# A Nanobody on a MoaD/ThiS Family Protein: An Interface Read Edit by Edit

## The two chains and the site

The target is a bacterial MoaD/ThiS family protein, one of a family of small sulfur carriers with a ubiquitin-like fold. The binder is a nanobody, a single antibody domain that reaches its target mainly through three loops, CDR1, CDR2 and CDR3. Residues are numbered sequentially along each chain shown.

Target sequence: MKVSVHAFANLRDYAPAGGGKFELALADGATVADLLTALRIPAAVEAVMLVNGRRADTATRLSSDDEVTLFPPMEGG

Starting nanobody sequence: EVQLVESGGGLVQAGESLRLSCAASGSTSSIFMMGWYRQPPGKQREGVAAIYIHDYPMYAESVKGRFAISKANAKNTVYLQMNSLRPEDTAVYYCKVEDDDGSYWGQGTQVTVSS

The predicted pose of the binder on its target:
């Protein structure tokens, strides 16, 4: 299956072509955790994850043509 | 470059409300986050509320249920409705905007809540 990914801020560093928006091929039944692994995003990098505009977690299952959005959490200061 | 103009601060009594606004101008096409931070007296600056792409809001736990963030996309303006204010909400409130090039901060507006 394929999903669309839109990464912001420091999360753009993990995009394959250096742009923040790209498609990613995943195995059928893949989760957000599998997506993060495929992009080689380390566990230490905090990210808010949205799937189709709704808050997701690493266990959230993905479907073909889903839009995944990644951005850093609000800094506490 | 982005310029920010904040307004709406002031002195109020506990239990009252204020509405802050922050208008962004300049090169605003790649803004993905607009939000509010605050610095209480003698403390570090802390996040209060932010609105991200897809109109996704985030709130500090201490303000959930009392504060509401909203955005007027056509005006590149973010609002913070602050209800049920408490003395511990006293701080300088800063507008923050992030885009592809970095972060931009407003000048700060004082909010003082007296008991």

Every structure and every binding outcome below is a computed prediction; nothing here has been measured at the bench.

The site on the target mixes greasy and charged groups. Phe8, Leu50 and Phe71 offer hydrophobic surface, while Arg12, Arg55 and Glu67 bring charge. In the starting model, the binder's Phe32 (CDR1) lies against Phe8 and Ala9. From CDR2, Tyr52, Ile53, His54, Tyr56 and Met58 cover the hydrophobic strands. From CDR3, Asp100 pairs with Arg12 through opposite charges, a salt bridge.

Each mutant is compared with the current lead, the best design so far, which at first is the starting nanobody.

## CDR1 and CDR2 over the hydrophobic strands

The first mutant carries phenylalanine 32 to tyrosine, in CDR1, and glycine 102 to glutamate, in CDR3. Its predicted binding strength is higher than the current lead's, so it becomes the new lead. Phe32 touched Phe8 and Ala9; Tyr32 stays on Phe8 and reaches Phe71 instead of Ala9. That second aromatic neighbour may help. Residue 102 has no lasting contact with the target before or after, so its share is unknown.

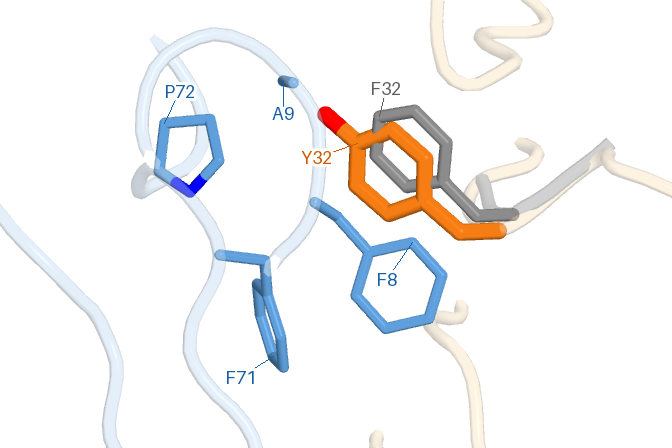
Phenylalanine 32 to tyrosine near target residues Phe8, Ala9 and Phe71, with the old side chain gray, the new one orange and the target's residues blue. Dashes in these pictures mark polar contacts in a single prediction; only those that persist from model to model count as bonds in the text.

The next mutant combines tyrosine 32 to tryptophan with two CDR2 edits, isoleucine 53 to aspartate and tyrosine 56 to phenylalanine. Together they leave the binder's modelled hold on the target about as it was, and the lead stands. Trp32 keeps Phe8 and Phe71 and adds Ala9. Asp53 still lies against Phe8. Phe56 stays on Leu50 and Arg55 but, without a hydroxyl, loses the hydrogen bond to Arg55. Gains and losses may simply cancel.

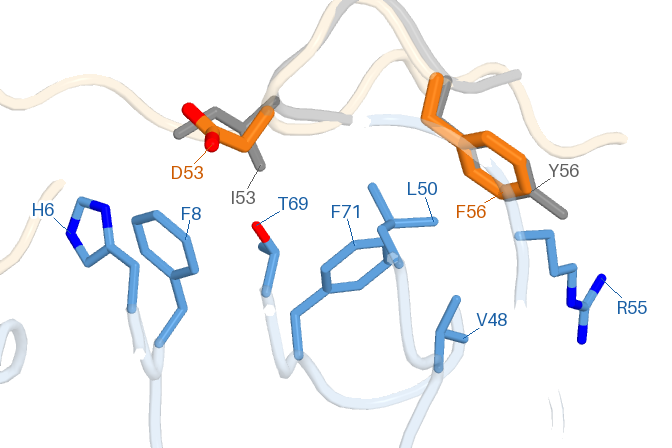
Tyrosine 56 to phenylalanine and isoleucine 53 to aspartate, near target residues Phe8, Leu50, Arg55 and Phe71.

Now a single edit, isoleucine 53 to leucine, in CDR2. With it in place, the target is expected to be engaged worse than by the current lead, which is kept. Ile53 sits against Phe8, but the model of the leucine version is too uncertain to show what replaces that contact. Leucine is just as greasy, so loss of hydrophobicity is not the answer; the different branching of the side chain may matter, though the contacts cannot confirm it.

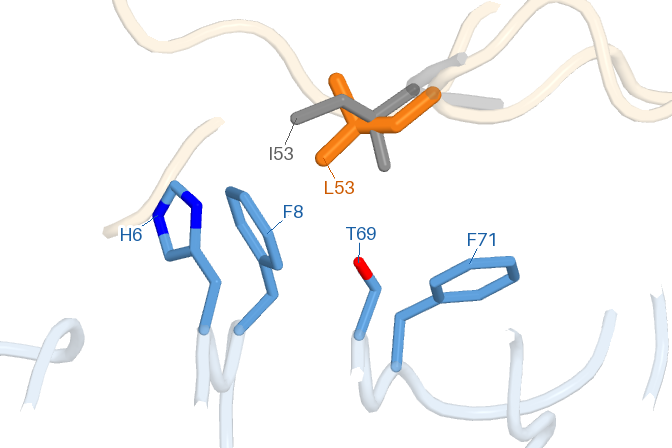
Isoleucine 53 to leucine, near target residues His6, Phe8, Thr69 and Phe71.

Three CDR2 edits come together next: alanine 50 to tyrosine, tyrosine 52 to arginine and tyrosine 56 to arginine. Predicted binding strength is far lower than the lead's, and the edits are dropped. In the lead, Ala50 only grazes Met74, Tyr52 lies on Phe71 and bonds to the backbone of Met74, and Tyr56 covers Leu50 and Arg55. No reliable placement emerges for the new side chains. Two positive charges replacing aromatic rings, one of them beside the target's own Arg55, are a likely burden, but the three edits cannot be separated.

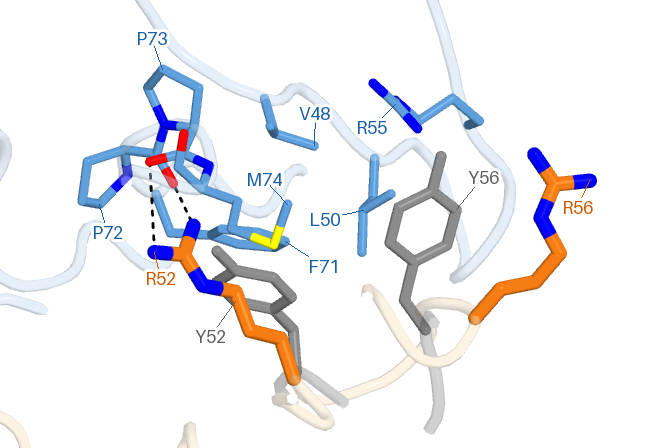
Tyrosine 52 to arginine and tyrosine 56 to arginine, near target residues Leu50, Arg55, Phe71 and Met74.

Tyrosine 32 to phenylalanine is then paired with histidine 54 to tyrosine, in CDR2. The pair leaves the predicted hold looser than the lead's, so neither edit is kept. Phe32 remains on Phe8 but loses Phe71. His54 rested on Leu50 and Gly53; Tyr54 keeps Gly53, gives up Leu50 and gains a hydrogen bond to Glu67. The new bond apparently does not repay the lost hydrophobic contact, although either edit could be the costly one.

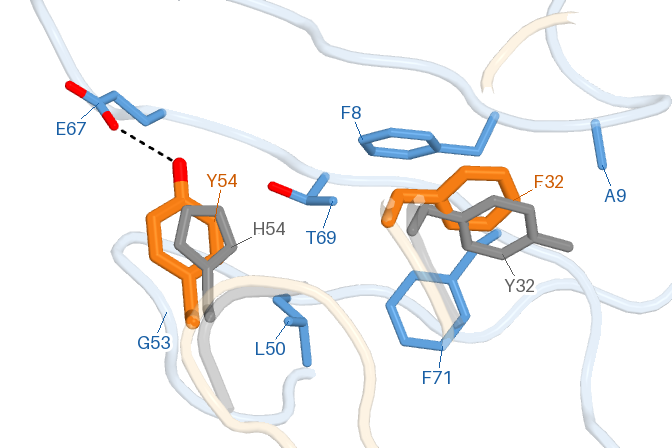
Histidine 54 to tyrosine and tyrosine 32 to phenylalanine, near target residues Phe8, Gly53, Glu67 and Phe71.

## The end of CDR3 and the far side of CDR2

Serine 103 to aspartate is a lone edit in CDR3. With it in place, the target is predicted to be engaged worse than by the current lead, which stays. Neither Ser103 nor Asp103 holds a lasting contact with the target in these models, so the contacts do not explain the loss.

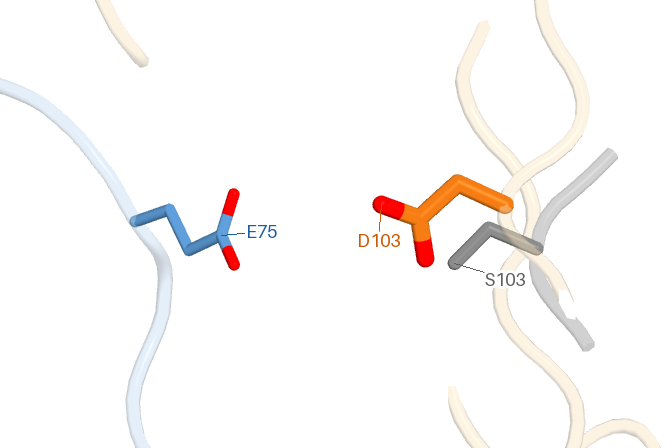
Serine 103 to aspartate, with target residue Glu75 nearby.

Methionine 58 to alanine trims a long side chain in CDR2. Modelled binding strength rises above the current lead's, and the alanine is carried forward. Met58 lay against Val48; Ala58 just brushes Met74, while the binder's Tyr56 moves into contact with Val48. The smaller residue may make room for the tyrosine ring.

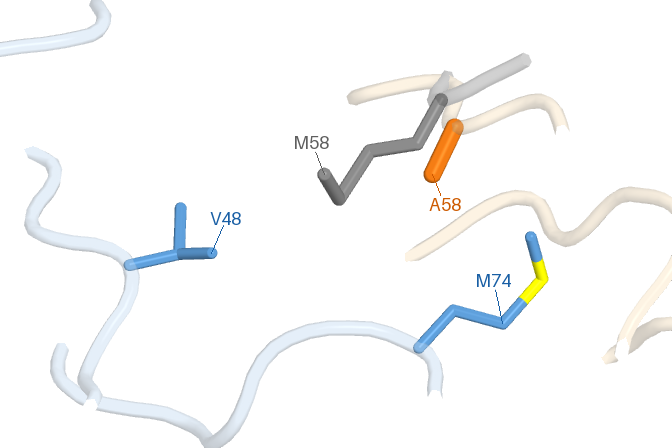
Methionine 58 to alanine, near target residues Val48 and Met74.

The next mutant joins isoleucine 53 to proline, in CDR2, with aspartate 100 to serine, in CDR3. The two edits leave the predicted hold tighter than the lead's, and both are kept. Pro53 stays on Phe8 and Phe71 and adds Thr69. Asp100 offered a backbone hydrogen bond to Arg12; Ser100 keeps it, rests against Arg12 and adds a side-chain hydrogen bond to the backbone of Ala9. These gains seem to outweigh the loss of Tyr32 from Phe71 and Tyr56 from Val48. Which edit contributes more is unresolved.

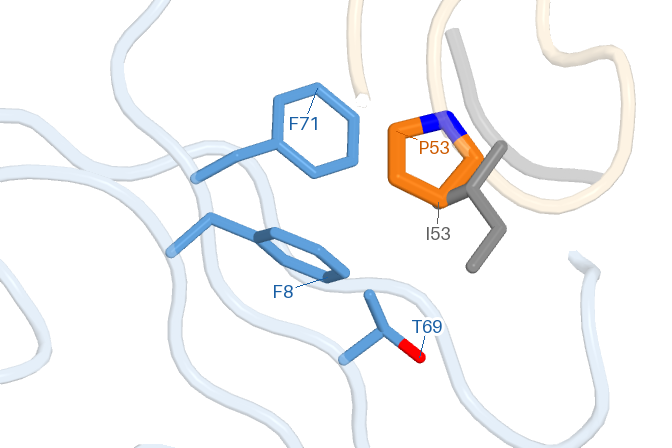
Isoleucine 53 to proline, near target residues Phe8, Thr69 and Phe71.

## CDR3 beside Arg12, and its neighbours

Three edits arrive at once: serine 30 to glutamate in CDR1, and aspartate 101 to tyrosine and serine 103 to aspartate in CDR3. With them in place, the target is predicted to be engaged better than by the current lead, and this mutant takes over. The binder shifts on the target. Asp101 had a salt bridge with Arg12; now Asp103 makes one, while Tyr101 covers Gly18 and Gly19 and gives a backbone hydrogen bond to Arg12. Tyr32 now meets His6 and Lys21 as well as Phe8. Asp103 did not help alone in the earlier pose, so its value probably depends on its surroundings. Glu30 has no stable contact, and the credit stays shared.

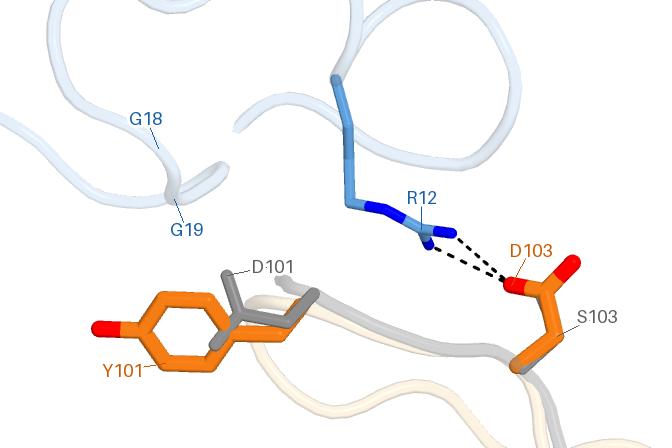
Aspartate 101 to tyrosine and serine 103 to aspartate, near target residues Arg12, Gly18 and Gly19, with the old binder laid onto the new pose.

Tyrosine 32 to phenylalanine returns with glutamate 102 to glycine and aspartate 103 to alanine. Computed binding strength is far lower than the lead's, and all three are rejected. The pose shifts again. Phe32 trades His6 and Lys21 for Ala9, Gly102 loses a glancing touch on Arg12, and Ala103 cannot form the salt bridge. Removing negative charge beside Arg12 is a likely cause.

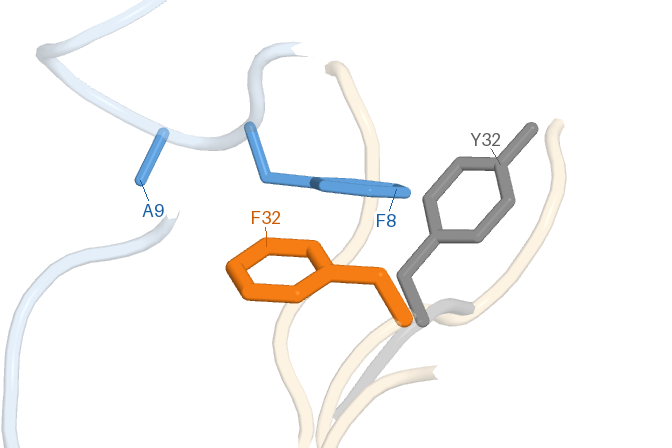
Tyrosine 32 to phenylalanine, near target residues Phe8 and Ala9, with the old binder laid onto the new pose.

A close relative keeps Asp103 and carries only tyrosine 32 to phenylalanine and glutamate 102 to glycine. This pair leaves the predicted hold looser than the lead's, which is retained, but the loss is smaller than in the previous mutant. The difference between the two points to the Asp103 salt bridge as valuable. Here Phe32 keeps His6, Phe8 and Lys21, and Gly102 still skims Arg12, but Tyr101 loses its backbone hydrogen bond to Arg12.

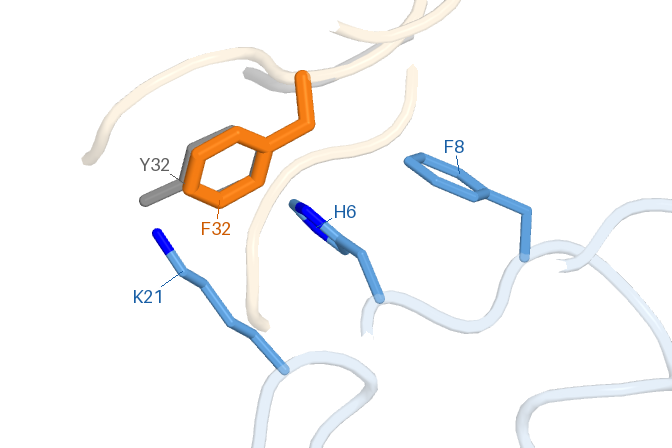
Tyrosine 32 to phenylalanine, near target residues His6, Phe8 and Lys21.

Histidine 54 to glutamate is tested alone in CDR2. With this edit, the target is expected to be engaged worse than by the current lead, so His54 stays. The histidine lies against Asn52 and Gly53 and hydrogen-bonds to Glu67. The glutamate instead brings a second negative charge close to Glu67, and repulsion is the probable reason. Tyr101's backbone bond to Arg12 disappears too.

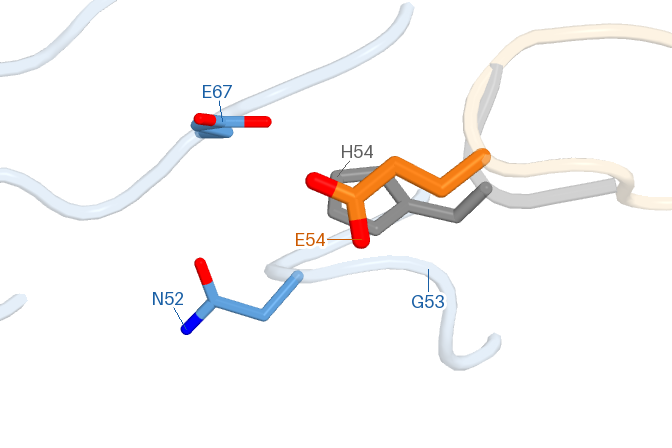
Histidine 54 to glutamate, near target residues Asn52, Gly53 and Glu67.

## The aromatic cover of CDR1 and CDR2

Tyrosine 32 to phenylalanine is now combined with tyrosine 56 to glutamate. Predicted binding strength falls far below the lead's, and the lead is unchanged. Tyr56 covers Leu50 and Phe71, a poor setting for a charged side chain, which may explain much of the drop. The model gives no dependable position for either new residue, so this remains an inference.

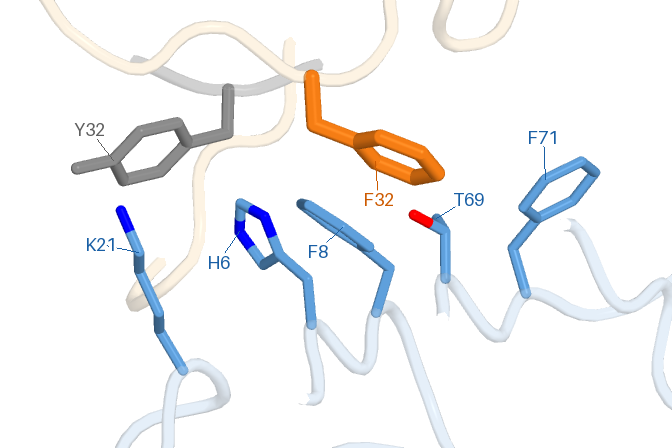
Tyrosine 32 to phenylalanine, near target residues His6, Phe8, Lys21 and Phe71.

Tyrosine 56 to leucine comes with serine 100 to glutamine, in CDR3. The two leave the modelled hold much looser than the lead's, and neither is adopted. Leucine is hydrophobic but lacks the aromatic ring that covers Leu50 and Phe71. Ser100 shares a backbone-to-backbone hydrogen bond with Gly20, which the bulkier glutamine may disturb. The predicted pose is too unsure to divide the blame.

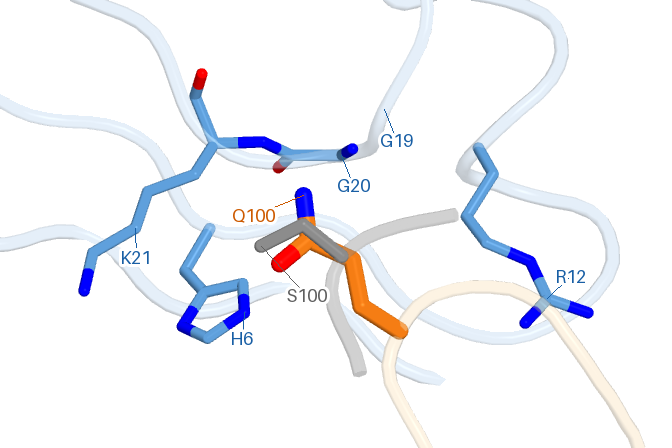
Serine 100 to glutamine, near target residues Arg12, Gly19, Gly20 and Lys21.

Tyrosine 32 to glutamate is paired with tyrosine 52 to phenylalanine, in CDR2. With both in place, the target is predicted to be engaged about as well as by the current lead, which is kept. Glu32 stays on Phe8, hydrogen-bonds to His6 and forms a salt bridge with Lys21. Phe52 holds the same neighbours as Tyr52, Phe8 and Phe71. The new charge pairing may offset the lost ring at position 32 and the lost Tyr101 backbone bond to Arg12.

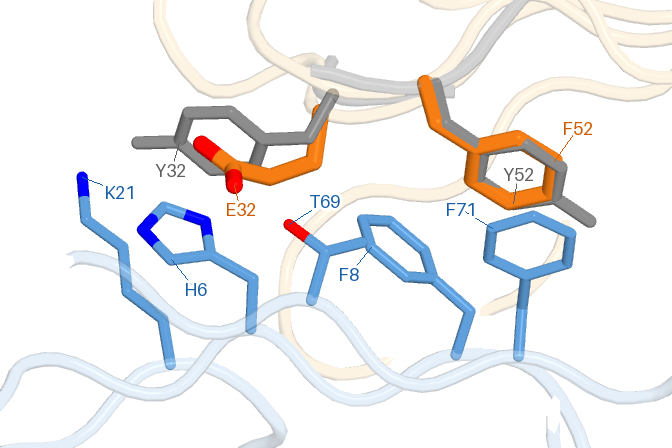
Tyrosine 32 to glutamate and tyrosine 52 to phenylalanine, near target residues His6, Phe8, Lys21 and Phe71.

Tyrosine 32 to leucine, tyrosine 56 to leucine and glutamate 102 to glycine form the next mutant. Its computed binding strength is far lower than the lead's, and nothing is carried over. Two aromatic rings vanish from the hydrophobic surface, along with a negative charge near Arg12. Losing the rings is a reasonable suspect, but no trustworthy pose shows where the leucines go.

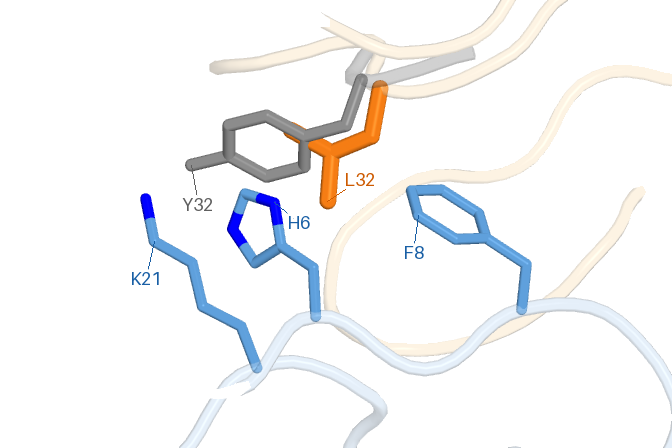
Tyrosine 32 to leucine, near target residues His6, Phe8 and Lys21.

## Polar groups, small side chains and the loop edges

Tyrosine 52 to phenylalanine reappears with two CDR3 edits, tyrosine 101 to phenylalanine and aspartate 103 to asparagine. The trio leaves the predicted hold much looser than the lead's, and the lead remains. Phe52 keeps Phe8 and Phe71 and adds Met74, so suspicion falls on CDR3. Phe101 keeps Gly19 but loses Gly18 and the backbone bond to Arg12. Asn103 still hydrogen-bonds to Arg12, yet has no charge to pair with it.

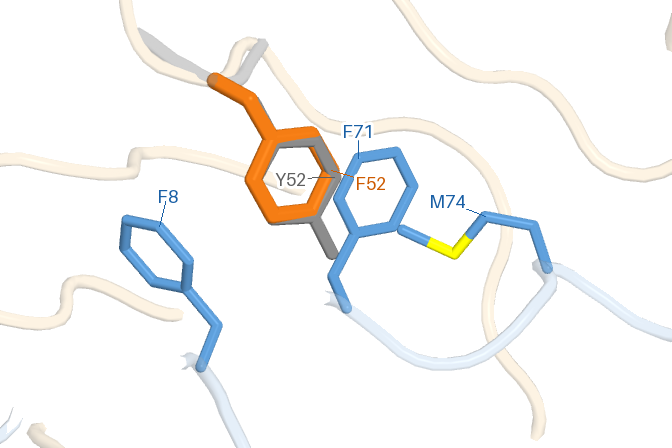
Tyrosine 52 to phenylalanine, near target residues Phe8, Phe71 and Met74.

Threonine 28 to serine is a small, lone edit in CDR1. With it, the target is predicted to be engaged about as well as by the current lead, which is kept. Neither side chain has a lasting contact with the target, and both carry a hydroxyl, so little change is unsurprising.

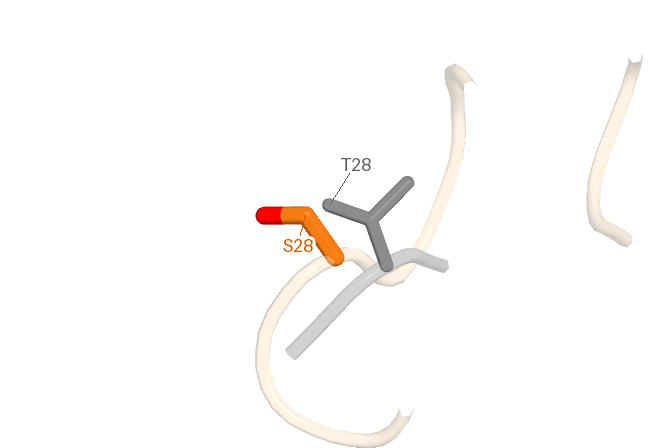
Threonine 28 to serine, where no target residue is close enough to be drawn.

Histidine 54 to glycine is joined by alanine 58 to methionine. Predicted binding strength is far lower than the lead's, and both edits are discarded. Gly54 has no side chain to replace His54's contacts with Asn52 and Gly53 or its hydrogen bond to Glu67. Met58 gains firmer contact with Phe71 and Met74, but that does not rescue the design. Tyr101's backbone bond to Arg12 is also lost, and the two edits cannot be told apart.

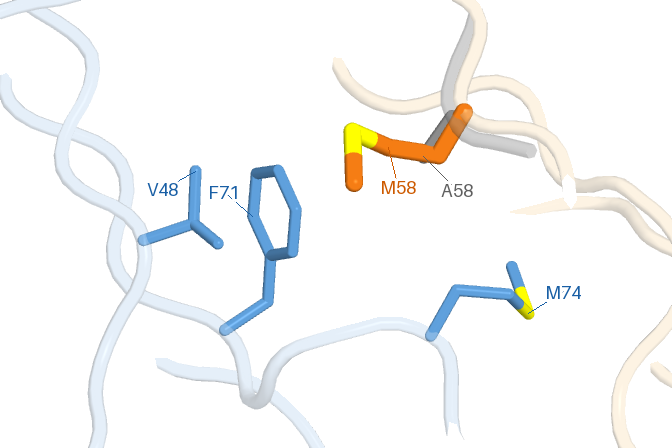
Alanine 58 to methionine, near target residues Val48, Phe71 and Met74.

## The complete interface

The overall best is the mutant that brought in Glu30, Tyr101 and Asp103, built on the earlier gains. It is predicted to bind far more strongly than the starting nanobody.

Final nanobody sequence: EVQLVESGGGLVQAGESLRLSCAASGSTSEIYMMGWYRQPPGKQREGVAAIYPHDYPAYAESVKGRFAISKANAKNTVYLQMNSLRPEDTAVYYCKVEDSYEDYWGQGTQVTVSS

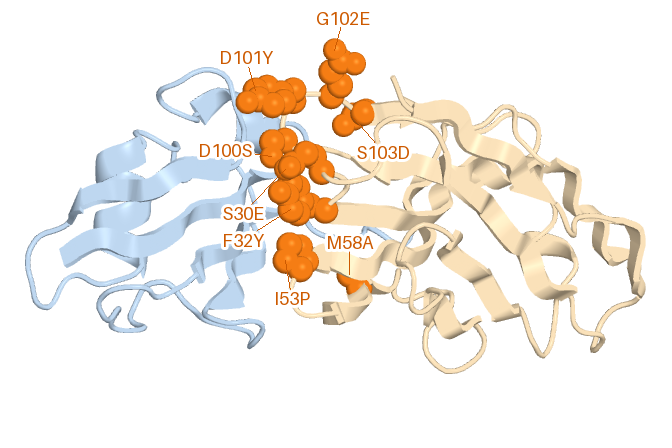
The whole final complex, with the target pale blue, the binder pale orange and the side chains that differ from the start shown as orange spheres.

## What this target wants from a binder

The predictions favor aromatic cover over Phe8, Leu50 and Phe71. At position 56, keep a ring: phenylalanine held level in a combination, while arginine, glutamate and leucine appeared only in mutants that fell far behind. At 52, tyrosine works and phenylalanine seems tolerable; arginine is a risk. At 32, tyrosine suits His6, Phe8 and Lys21. Glutamate and tryptophan held level in company, whereas returning to phenylalanine always accompanied a loss, never in isolation.

Around the rings, shape and charge matter. Proline is favored at 53, though it arrived with Ser100; leucine there is disfavored. Histidine at 54 suits Glu67, and an acid should be avoided. Alanine at 58 is better supported than methionine.

In CDR3, the predictions favor negative charge facing Arg12. Asp103 supplies it in the final pose, as does Glu98, which also touches Phe8 and hydrogen-bonds to the backbone of Ala9. Tyr101 beside Gly18 and Gly19, and a small serine at 100, complete the fit, though neither was tested alone. The roles of Glu30 and Glu102 remain open.